The antibody Fv in this study covers a patch of helices and connecting loops on a DUF4287 domain-containing protein from Streptomyces, a surface that mixes charged, polar and hydrophobic side chains. All structures and effects described here come from computation, and none has been measured in the lab.

Target sequence: MTDSVKGPASYFPSIEKKYGRPVAEWKDLIRSSPLTRHGELVTWLKTEHALGHGHANALVAHTLAEDNGR

Starting antibody: VH: EVQLQQSGPVLVKPGASVKISCKASGYTFTLYTIHWVRQSNGKSLEWIGRIYPRSDDTSYKHNFKDKASLTVDKSSSTAYMELHSLTSEDSAVYYCARESLKYWGQGTTLTVSS VL: QAVVTQESALTTSPGETVTLTCRSSTGAITEDQLVNWVQEKPDHLFTGLIAGTDNRFPGVPARFSGSLIGDKAALTITGAQTEDEAIYFCALHYDAHLVFGGGTKLTVL

Computed backbone of the complex, before any changes:
Amino acid sequence: MTDSVKGPASYFPSIEKKYGRPVAEWKDLIRSSPLTRHGELVTWLKTEHALGHGHANALVAHTLAEDNGR
Amino acid sequence: EVQLQQSGPVLVKPGASVKISCKASGYTFTLYTIHWVRQSNGKSLEWIGRIYPRSDDTSYKHNFKDKASLTVDKSSSTAYMELHSLTSEDSAVYYCARESLKYWGQGTTLTVSS
Amino acid sequence: QAVVTQESALTTSPGETVTLTCRSSTGAITEDQLVNWVQEKPDHLFTGLIAGTDNRFPGVPARFSGSLIGDKAALTITGAQTEDEAIYFCALHYDAHLVFGGGTKLTVL
């Protein structure tokens, strides 16, 4: 379901449903990573944690935006 | 303190199966994948496979698909690798490593001798 | 299947800069391979130094740096020290698989 969806947070219900893990825990995982760049983090979640591309992208984008908006 | 503690050395005859354990502590076990790697005398490191404890999702190097079976026990924070149909070519030191490869177990020496 | 190639051995001296390289048979190494550099010290003591091209783990000395140079990944030790004598492996991600290089034995004399 990609129609009319805006921003990373629109993926969060499907992420929690598919992987059985709260978004807060995904954000903690991303923040604990030694990787710093968006592309690296997305590739890492896909390869190590078997996330789909859209879900990995949404989690990384949201986490980095949240940390930068301070 | 993150630690990966592996089971002790094993000596077995050809044809046997063995199960090597890797007990994790100092972090939330289900957050990170566990990789399994071996190092043979005179050879580099060889990746065997990995397991994601949250979902039991596994991936194997193609030549290990029938040789190795990866499982986890979440209640004891322990990953396991079972090796089947052992031959002398399987003699090596076997390691578990947490994803991103910062933390490694101490290694388990496997000797397959007739 | 990708073959990952490293120098088999390198010798350097304390205070010198040395660069170890890692090359893939499949082509140029990019950020997509999430290059890892791992150090093996005597008695099978393994630890990670760098994840993804250039990200040092906390506690790894600043003299270790990672980069991409041409088609290769590189680990540079700026001002090598005697305790840096070790075997260094690179590892590349191809989808859900890892491929290790053959390892470089660094001697510091």
């Amino acid at each position: 379901m990609t129609d009319s969806v805006k921003g990373p947070a629109s993926y969060f219900p499907s992420i929690e449903k598919k992987y059985g893990r709260p978004v807060a825990e995904w954000k903690d995982l991303i923040r604990s990573s030694p990787l710093t760049r968006h592309g690296e983090l997305v590739t890492w979640l896909k390869t190590e944690h078997a996330l789909g591309h859209g879900h990995a992208n949404a989690l990384v984008a949201h986490t980095l935006a949240e940390d930068n908006g301070r | 303190e993150v630690q990966l503690q592996q089971s002790g050395p094993v000596l077995v005859k050809p044809g046997a199966s063995v199960k090597i354990s890797c007990k994790a502590s100092g972090y939330t076990f289900t957050l990170y994948t566990i990789h399994w790697v071996r190092q043979s005398n005179g050879k580099s490191l060889e990746w065997i496979g990995r397991i994601y404890p949250r979902s039991d999702d596994t991936s194997y190097k193609h030549n290990f698909k029938d040789k190795a079976s990866l499982t986890v026990d979440k209640s004891s924070s322990t990953a396991y690798m079972e090796l089947h149909s052992l031959t002398s070519e399987d003699s090596a030191v076997y390691y578990c490593a947490r994803e991103s490869l910062k933390y490694w177990g101490q290694g388990t020496t496997l000797t397959v001798s007739s | 299947q990708a073959v990952v190639t490293q120098e088999s051995a390198l010798t350097t001296s304390p205070g010198e800069t040395v660069t170890l390289t890692c090359r893939s048979s499949t082509g140029a190494i990019t950020e997509d391979q999430l290059v890892n550099w791992v150090q093996e010290k005597p008695d099978h003591l393994f630890t990670g130094l760098i994840a993804g091209t250039d990200n040092r783990f906390p506690g790894v000395p600043a003299r270790f740096s990672g980069s991409l140079i041409g088609d290769k990944a590189a680990l540079t030790i700026t001002g090598a020290q005697t305790e840096d004598e070790a075997i260094y492996f690179c590892a590349l991600h191809y989808d859900a698989h890892l491929v290790f290089g053959g390892g470089t034995k660094l001697t510091v004399l």

Residues are numbered sequentially along each chain, not by an antibody scheme. Each candidate is compared with the parent sequence, the best design up to that point.

## Light-chain Asp95

Problem: What does glycine in place of light-chain Asp95, in CDR-L3, do?

Solution: The modelled interface improves, and Gly95 joins the parent sequence. Both residues only graze target Thr47, so the contacts do not explain the gain. Shedding a charge or freeing the loop's backbone may help.

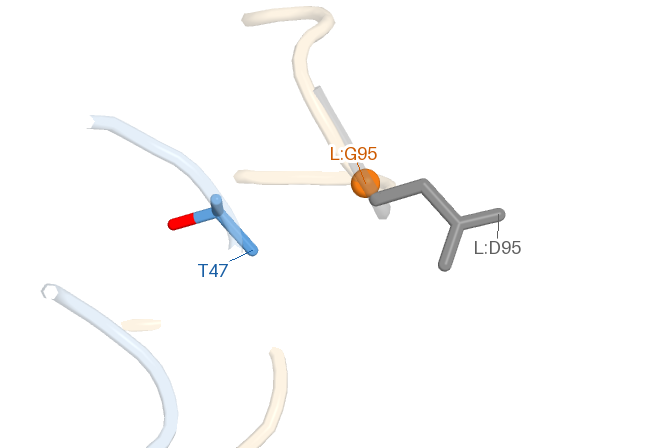
Glycine in place of light-chain Asp95 near target Thr47, with the old side chain gray, the new residue orange and the target blue. Only one of the repeated predictions is pictured each time, with dashes for its possible hydrogen bonds; a bond that most other predictions lack is treated as absent in the text.

## Light-chain Phe57

Problem: Can CDR-L2 take glutamine in place of light-chain Phe57?

Solution: Predicted binding is much weaker. The phenylalanine rests against target Pro34, and the candidate cannot be placed reliably on the target. Aromatic rings pair well with proline, a fit that a flexible, polar amide probably cannot reproduce.

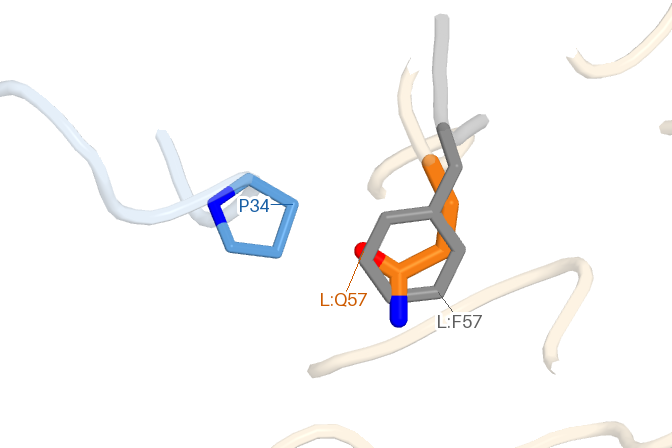
Glutamine in place of light-chain Phe57, overlaid on the parent's pose beside target Pro34.

## Light-chain Asp54 and Phe57

Problem: What about glycine in place of light-chain Asp54 together with aspartate in place of light-chain Phe57, both in CDR-L2?

Solution: The pair is predicted to be strongly deleterious. In the parent, Asp54 forms a salt bridge with target Arg37 while Phe57 covers target Pro34. Both side chains are gone and no dependable binding mode emerges, but the blame cannot be divided between them.

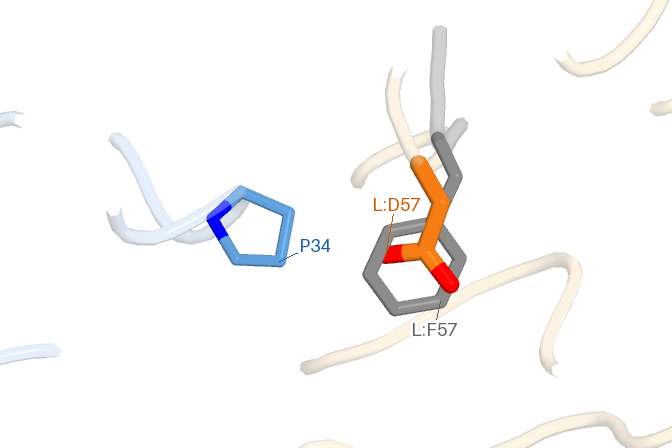
Aspartate in place of light-chain Phe57, with target Pro34.

## Heavy-chain Tyr52 and light-chain Gly52

Problem: How does lysine in place of heavy-chain Tyr52 (CDR-H2) combine with serine in place of light-chain Gly52 (CDR-L2)?

Solution: The modelled interface deteriorates sharply. Tyr52 hydrogen-bonds to target Arg21 and His49 and leans on the latter, while Gly52 brushes target Leu35 and Glu40. The candidate's placement is uncertain. Lysine may suffer from losing the ring and bringing a positive charge near Arg21, or serine may crowd its neighbours.

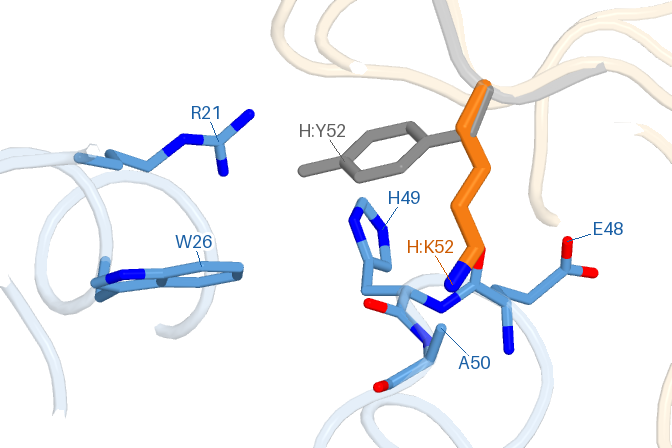
Lysine in place of heavy-chain Tyr52, overlaid on the parent's pose among target Arg21, Trp26, Glu48, His49 and Ala50.

## Heavy-chain Thr33

Problem: How does phenylalanine in place of heavy-chain Thr33, in CDR-H1, fare?

Solution: It is predicted to destabilize the complex severely. Threonine sits against target Glu48, whereas the candidate finds no convincing position. A large ring probably lacks room here and makes a poor neighbour for a carboxylate.

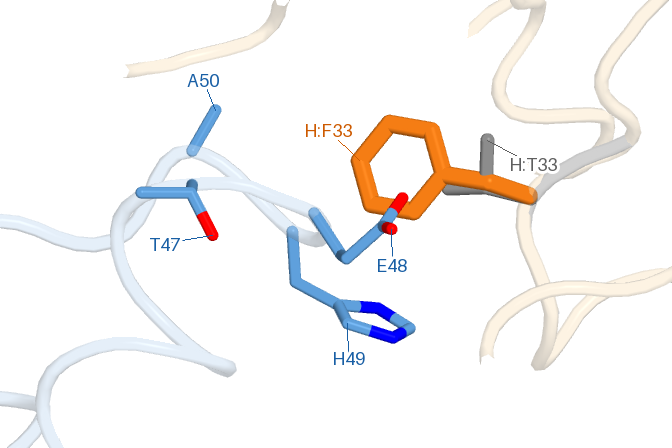
Phenylalanine in place of heavy-chain Thr33, overlaid on the parent's pose near target Thr47, Glu48, His49 and Ala50.

## Light-chain Leu34

Problem: What follows from isoleucine in place of light-chain Leu34, in CDR-L1?

Solution: Predicted binding is weaker. Leucine nestles among target Glu40, Thr43 and Trp44, and the isoleucine version cannot be positioned with confidence. The two are isomers, which suggests that shape matters here as well as hydrophobicity.

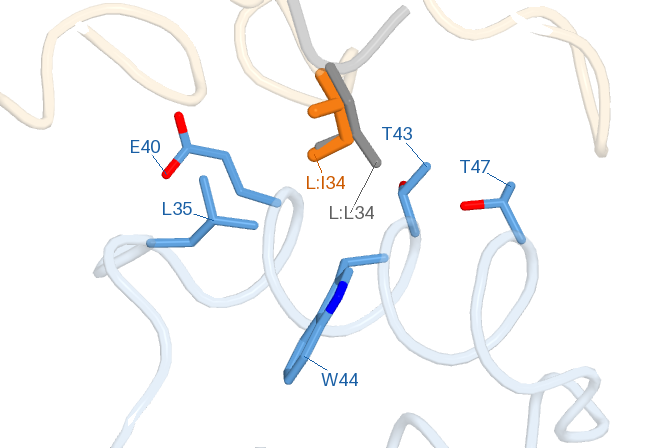
Isoleucine in place of light-chain Leu34, with target Leu35, Glu40, Thr43, Trp44 and Thr47.

## Heavy-chain Arg50

Problem: What is the effect of serine in place of heavy-chain Arg50, in CDR-H2?

Solution: The replacement is predicted to be deleterious. Arginine reaches across to hydrogen-bond with the backbone of target Thr47. Serine is probably too short to do so, though the candidate's model is too uncertain to show its contacts.

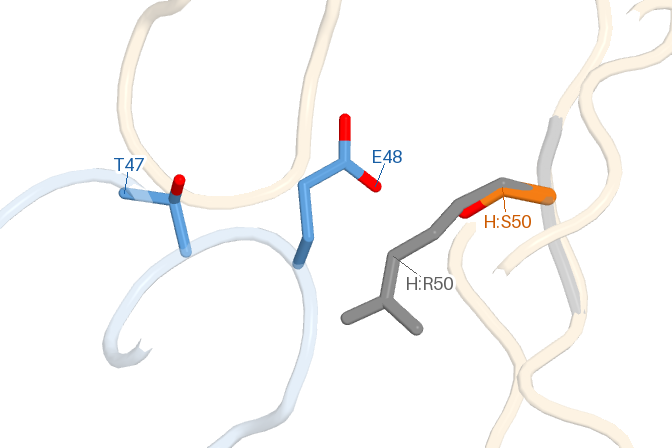
Serine in place of heavy-chain Arg50, overlaid on the parent's pose by target Thr47 and Glu48.

## Heavy-chain His35

Problem: Does phenylalanine in place of heavy-chain His35, in CDR-H1, change anything?

Solution: The modelled interface deteriorates greatly. Histidine hydrogen-bonds to target Glu48, and the candidate has no trustworthy arrangement. Phenylalanine keeps a ring but offers no donor, likely leaving the glutamate short of a partner.

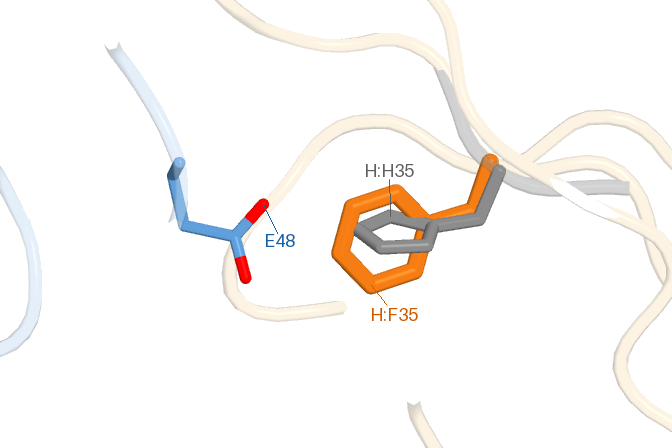
Phenylalanine in place of heavy-chain His35, with target Glu48.

## Heavy-chain Leu31

Problem: How does CDR-H1 respond to isoleucine in place of heavy-chain Leu31?

Solution: The replacement is predicted to be roughly neutral, so the parent sequence stays. Leucine skims target Arg21, Leu29 and His49, while isoleucine settles against Leu29. Elsewhere, light-chain Glu31 gains a salt bridge to target Arg37 but stops resting on target Glu40. Hydrogen bonds from heavy-chain Arg50 to target Thr47 and from light-chain Thr53 to Glu40 also disappear. Gains and losses seem to cancel.

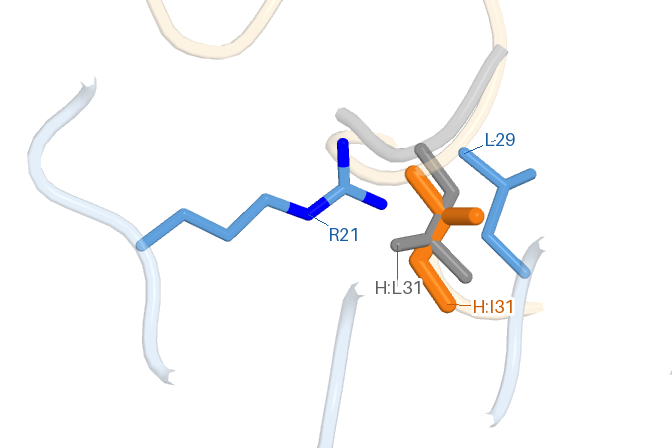
Isoleucine in place of heavy-chain Leu31, with target Arg21 and Leu29.

## Light-chain Leu34 revisited

Problem: What happens with methionine in place of light-chain Leu34?

Solution: The complex is predicted to be destabilized. No reliable model shows methionine taking over leucine's contacts with target Glu40, Thr43 and Trp44. An unbranched, flexible chain may fill this spot less snugly.

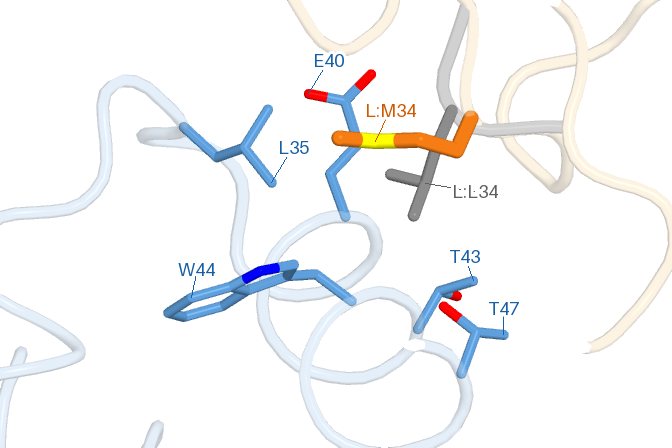
Methionine in place of light-chain Leu34, overlaid on the parent's pose with target Leu35, Glu40, Thr43, Trp44 and Thr47.

## Light-chain Asn55

Problem: How does lysine in place of light-chain Asn55, in CDR-L2, affect the complex?

Solution: Predicted binding is far weaker. Asparagine lies against target Pro34 and Leu35 and hydrogen-bonds to target Thr36 and Glu40. The candidate's orientation is unresolved. Lysine could in principle pair with Glu40, but it probably cannot mimic a compact amide that both donates and accepts hydrogen bonds.

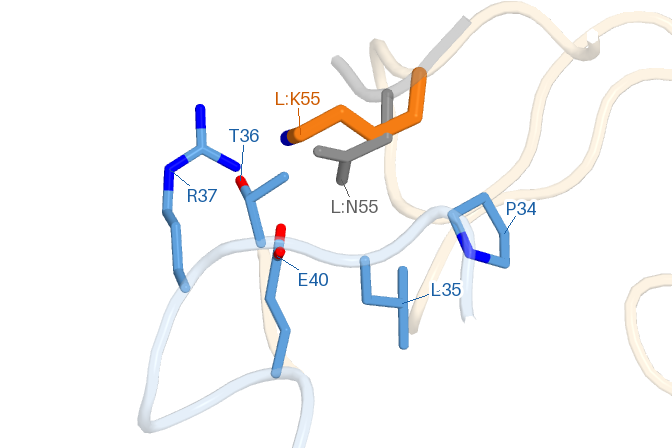
Lysine in place of light-chain Asn55, with target Pro34, Leu35, Thr36, Arg37 and Glu40.

## Heavy-chain Arg54

Problem: What comes of leucine in place of heavy-chain Arg54, in CDR-H2?

Solution: It is predicted to be beneficial, and Leu54 is carried forward. Arginine makes a salt bridge with target Glu25 and a hydrogen bond to the backbone of target Gly20, but also presses against the like-charged target Arg21. Leucine keeps only the contact with Arg21. Relief from repulsion plausibly outweighs the lost polar bonds.

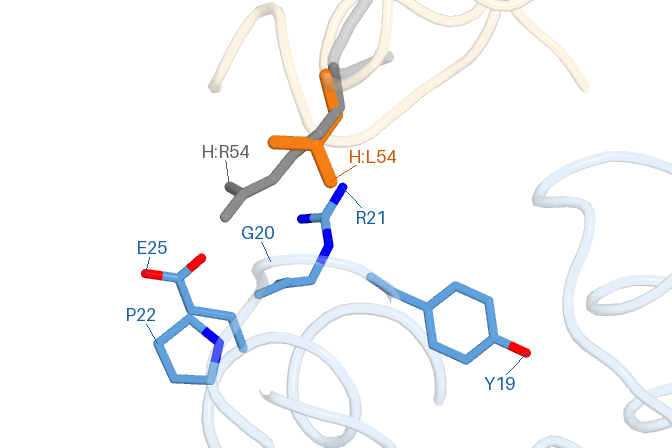
Leucine in place of heavy-chain Arg54, with target Tyr19, Gly20, Arg21, Pro22 and Glu25.

## Light-chain Leu34 in the new parent

Problem: With heavy-chain Leu54 present, what does methionine in place of light-chain Leu34 do?

Solution: The modelled interface deteriorates markedly. Methionine reaches target Thr43 and Trp44 but misses Glu40. Light-chain Glu31 also loses touch with Glu40, easing a like-charge encounter at the cost of packing. Leucine's shape again appears to suit this site best.

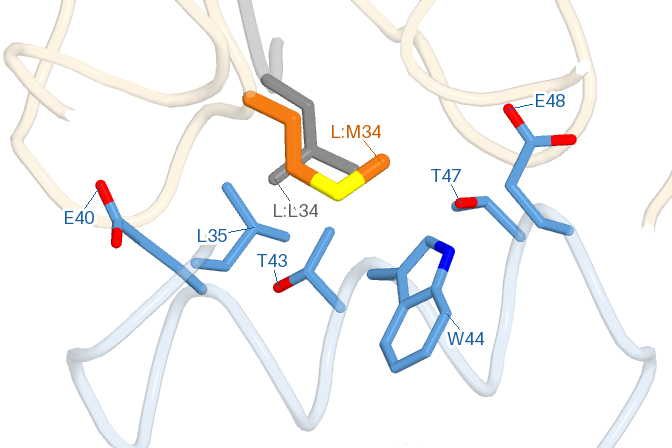
Methionine in place of light-chain Leu34, with target Leu35, Glu40, Thr43, Trp44, Thr47 and Glu48.

## Light-chain Gly95

Problem: What about lysine in place of light-chain Gly95?

Solution: Predicted binding is weaker. Lysine, like glycine, has only marginal contact with target Thr47, so the contacts offer no explanation. Glycine outperforms side chains of both charges, perhaps because the loop prefers a small, flexible residue.

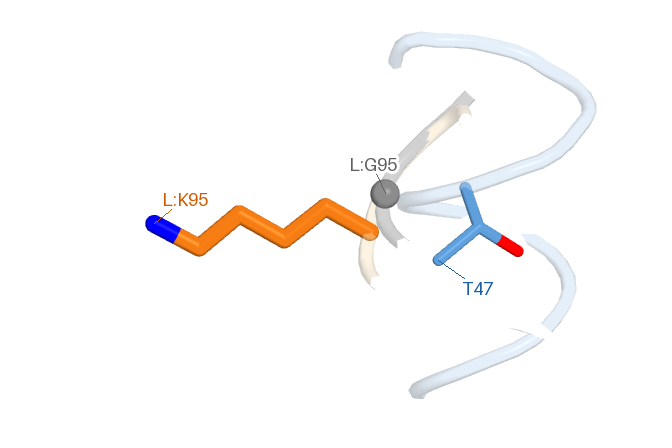
Lysine in place of light-chain Gly95, with target Thr47.

## Light-chain Phe57 revisited

Problem: What is the result of leucine in place of light-chain Phe57?

Solution: The replacement is predicted to be highly deleterious. Leucine still meets target Pro34, but light-chain Ala51 no longer does, and a new backbone hydrogen bond from heavy-chain Leu31 to target His49 does not compensate. Taken with the glutamine result, this suggests that the proline calls for a flat ring.

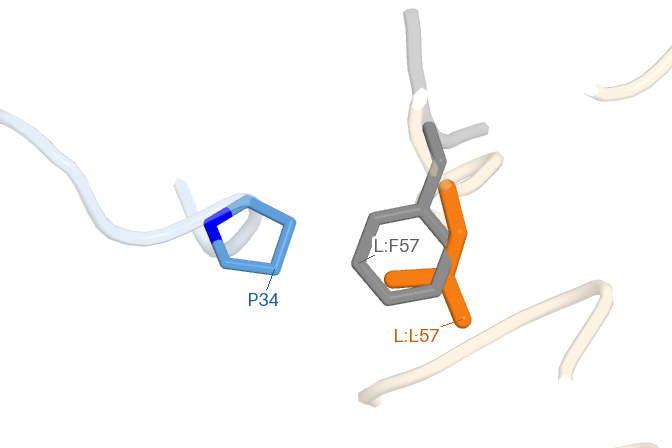
Leucine in place of light-chain Phe57, with target Pro34.

## Heavy-chain Tyr32 and Tyr52

Problem: How do histidine in place of heavy-chain Tyr32 (CDR-H1) and phenylalanine in place of heavy-chain Tyr52 (CDR-H2) work together?

Solution: They are predicted to stabilize the complex, and both are kept. His32 retains the contact with target Leu29 but drops the hydrogen bond to target Ser32. Phe52 gives up hydrogen bonds to target Arg21 and His49, and lies against target Trp26 and His49.

Heavy-chain Thr33, Leu54 and Asp57 gain packing with target Glu48, Trp26 and Ala50, respectively, while heavy-chain Thr30 loses its backbone hydrogen bond to Arg21 and heavy-chain Glu99 its bond to target Trp44. Closer packing may repay these losses, but neither replacement can be credited alone.

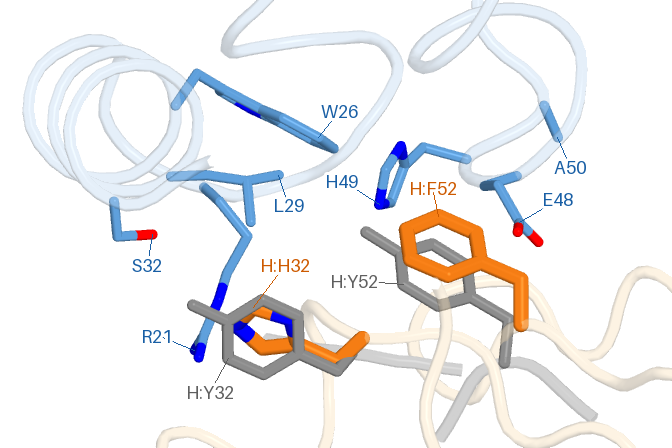
Phenylalanine in place of heavy-chain Tyr52 and histidine in place of heavy-chain Tyr32, with target Arg21, Trp26, Leu29, Ser32, Glu48, His49 and Ala50.

## What the target asks of a binder

The best design carries light-chain Gly95 and heavy-chain His32, Phe52 and Leu54. Its predicted binding is much stronger than that of the starting antibody, and its modelled interface is moderately confident.

Final antibody: VH: EVQLQQSGPVLVKPGASVKISCKASGYTFTLHTIHWVRQSNGKSLEWIGRIFPLSDDTSYKHNFKDKASLTVDKSSSTAYMELHSLTSEDSAVYYCARESLKYWGQGTTLTVSS VL: QAVVTQESALTTSPGETVTLTCRSSTGAITEDQLVNWVQEKPDHLFTGLIAGTDNRFPGVPARFSGSLIGDKAALTITGAQTEDEAIYFCALHYGAHLVFGGGTKLTVL

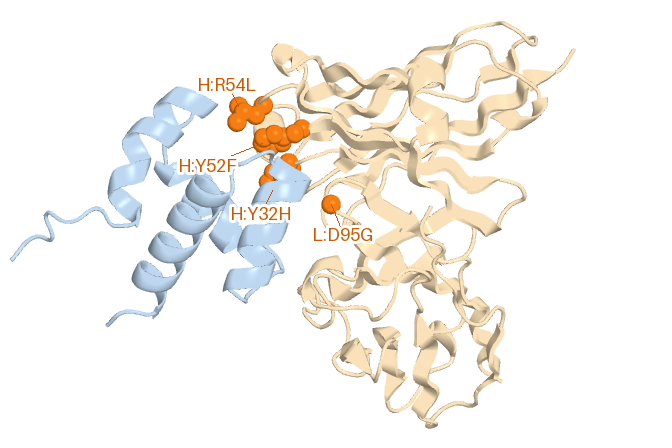
The whole final complex, with the target pale blue, the binder pale orange and side chains that differ from the start as orange spheres.

On the light chain, the predictions favor an aromatic Phe57 against target Pro34, the compact amide of Asn55 at target Thr36 and Glu40, and Leu34 among target Glu40, Thr43 and Trp44. They also favor glycine at position 95. Asp54 keeps its salt bridge to target Arg37, though it is never tested alone.

On the heavy chain, they favor a small Thr33 and a hydrogen-bonding His35 at target Glu48, and arginine over serine at position 50. Hydrophobic Leu54 suits target Arg21 and Trp26, while Phe52 and His32 are favored as a pair. Glu99, against target Trp44, Glu48 and His49, remains untested.

The predictions argue against bulky nonpolar rings beside target Glu48, positive charge next to target Arg21, and removing the ring from target Pro34. Even conservative swaps are best avoided at light-chain Leu34, where the exact shape appears to count.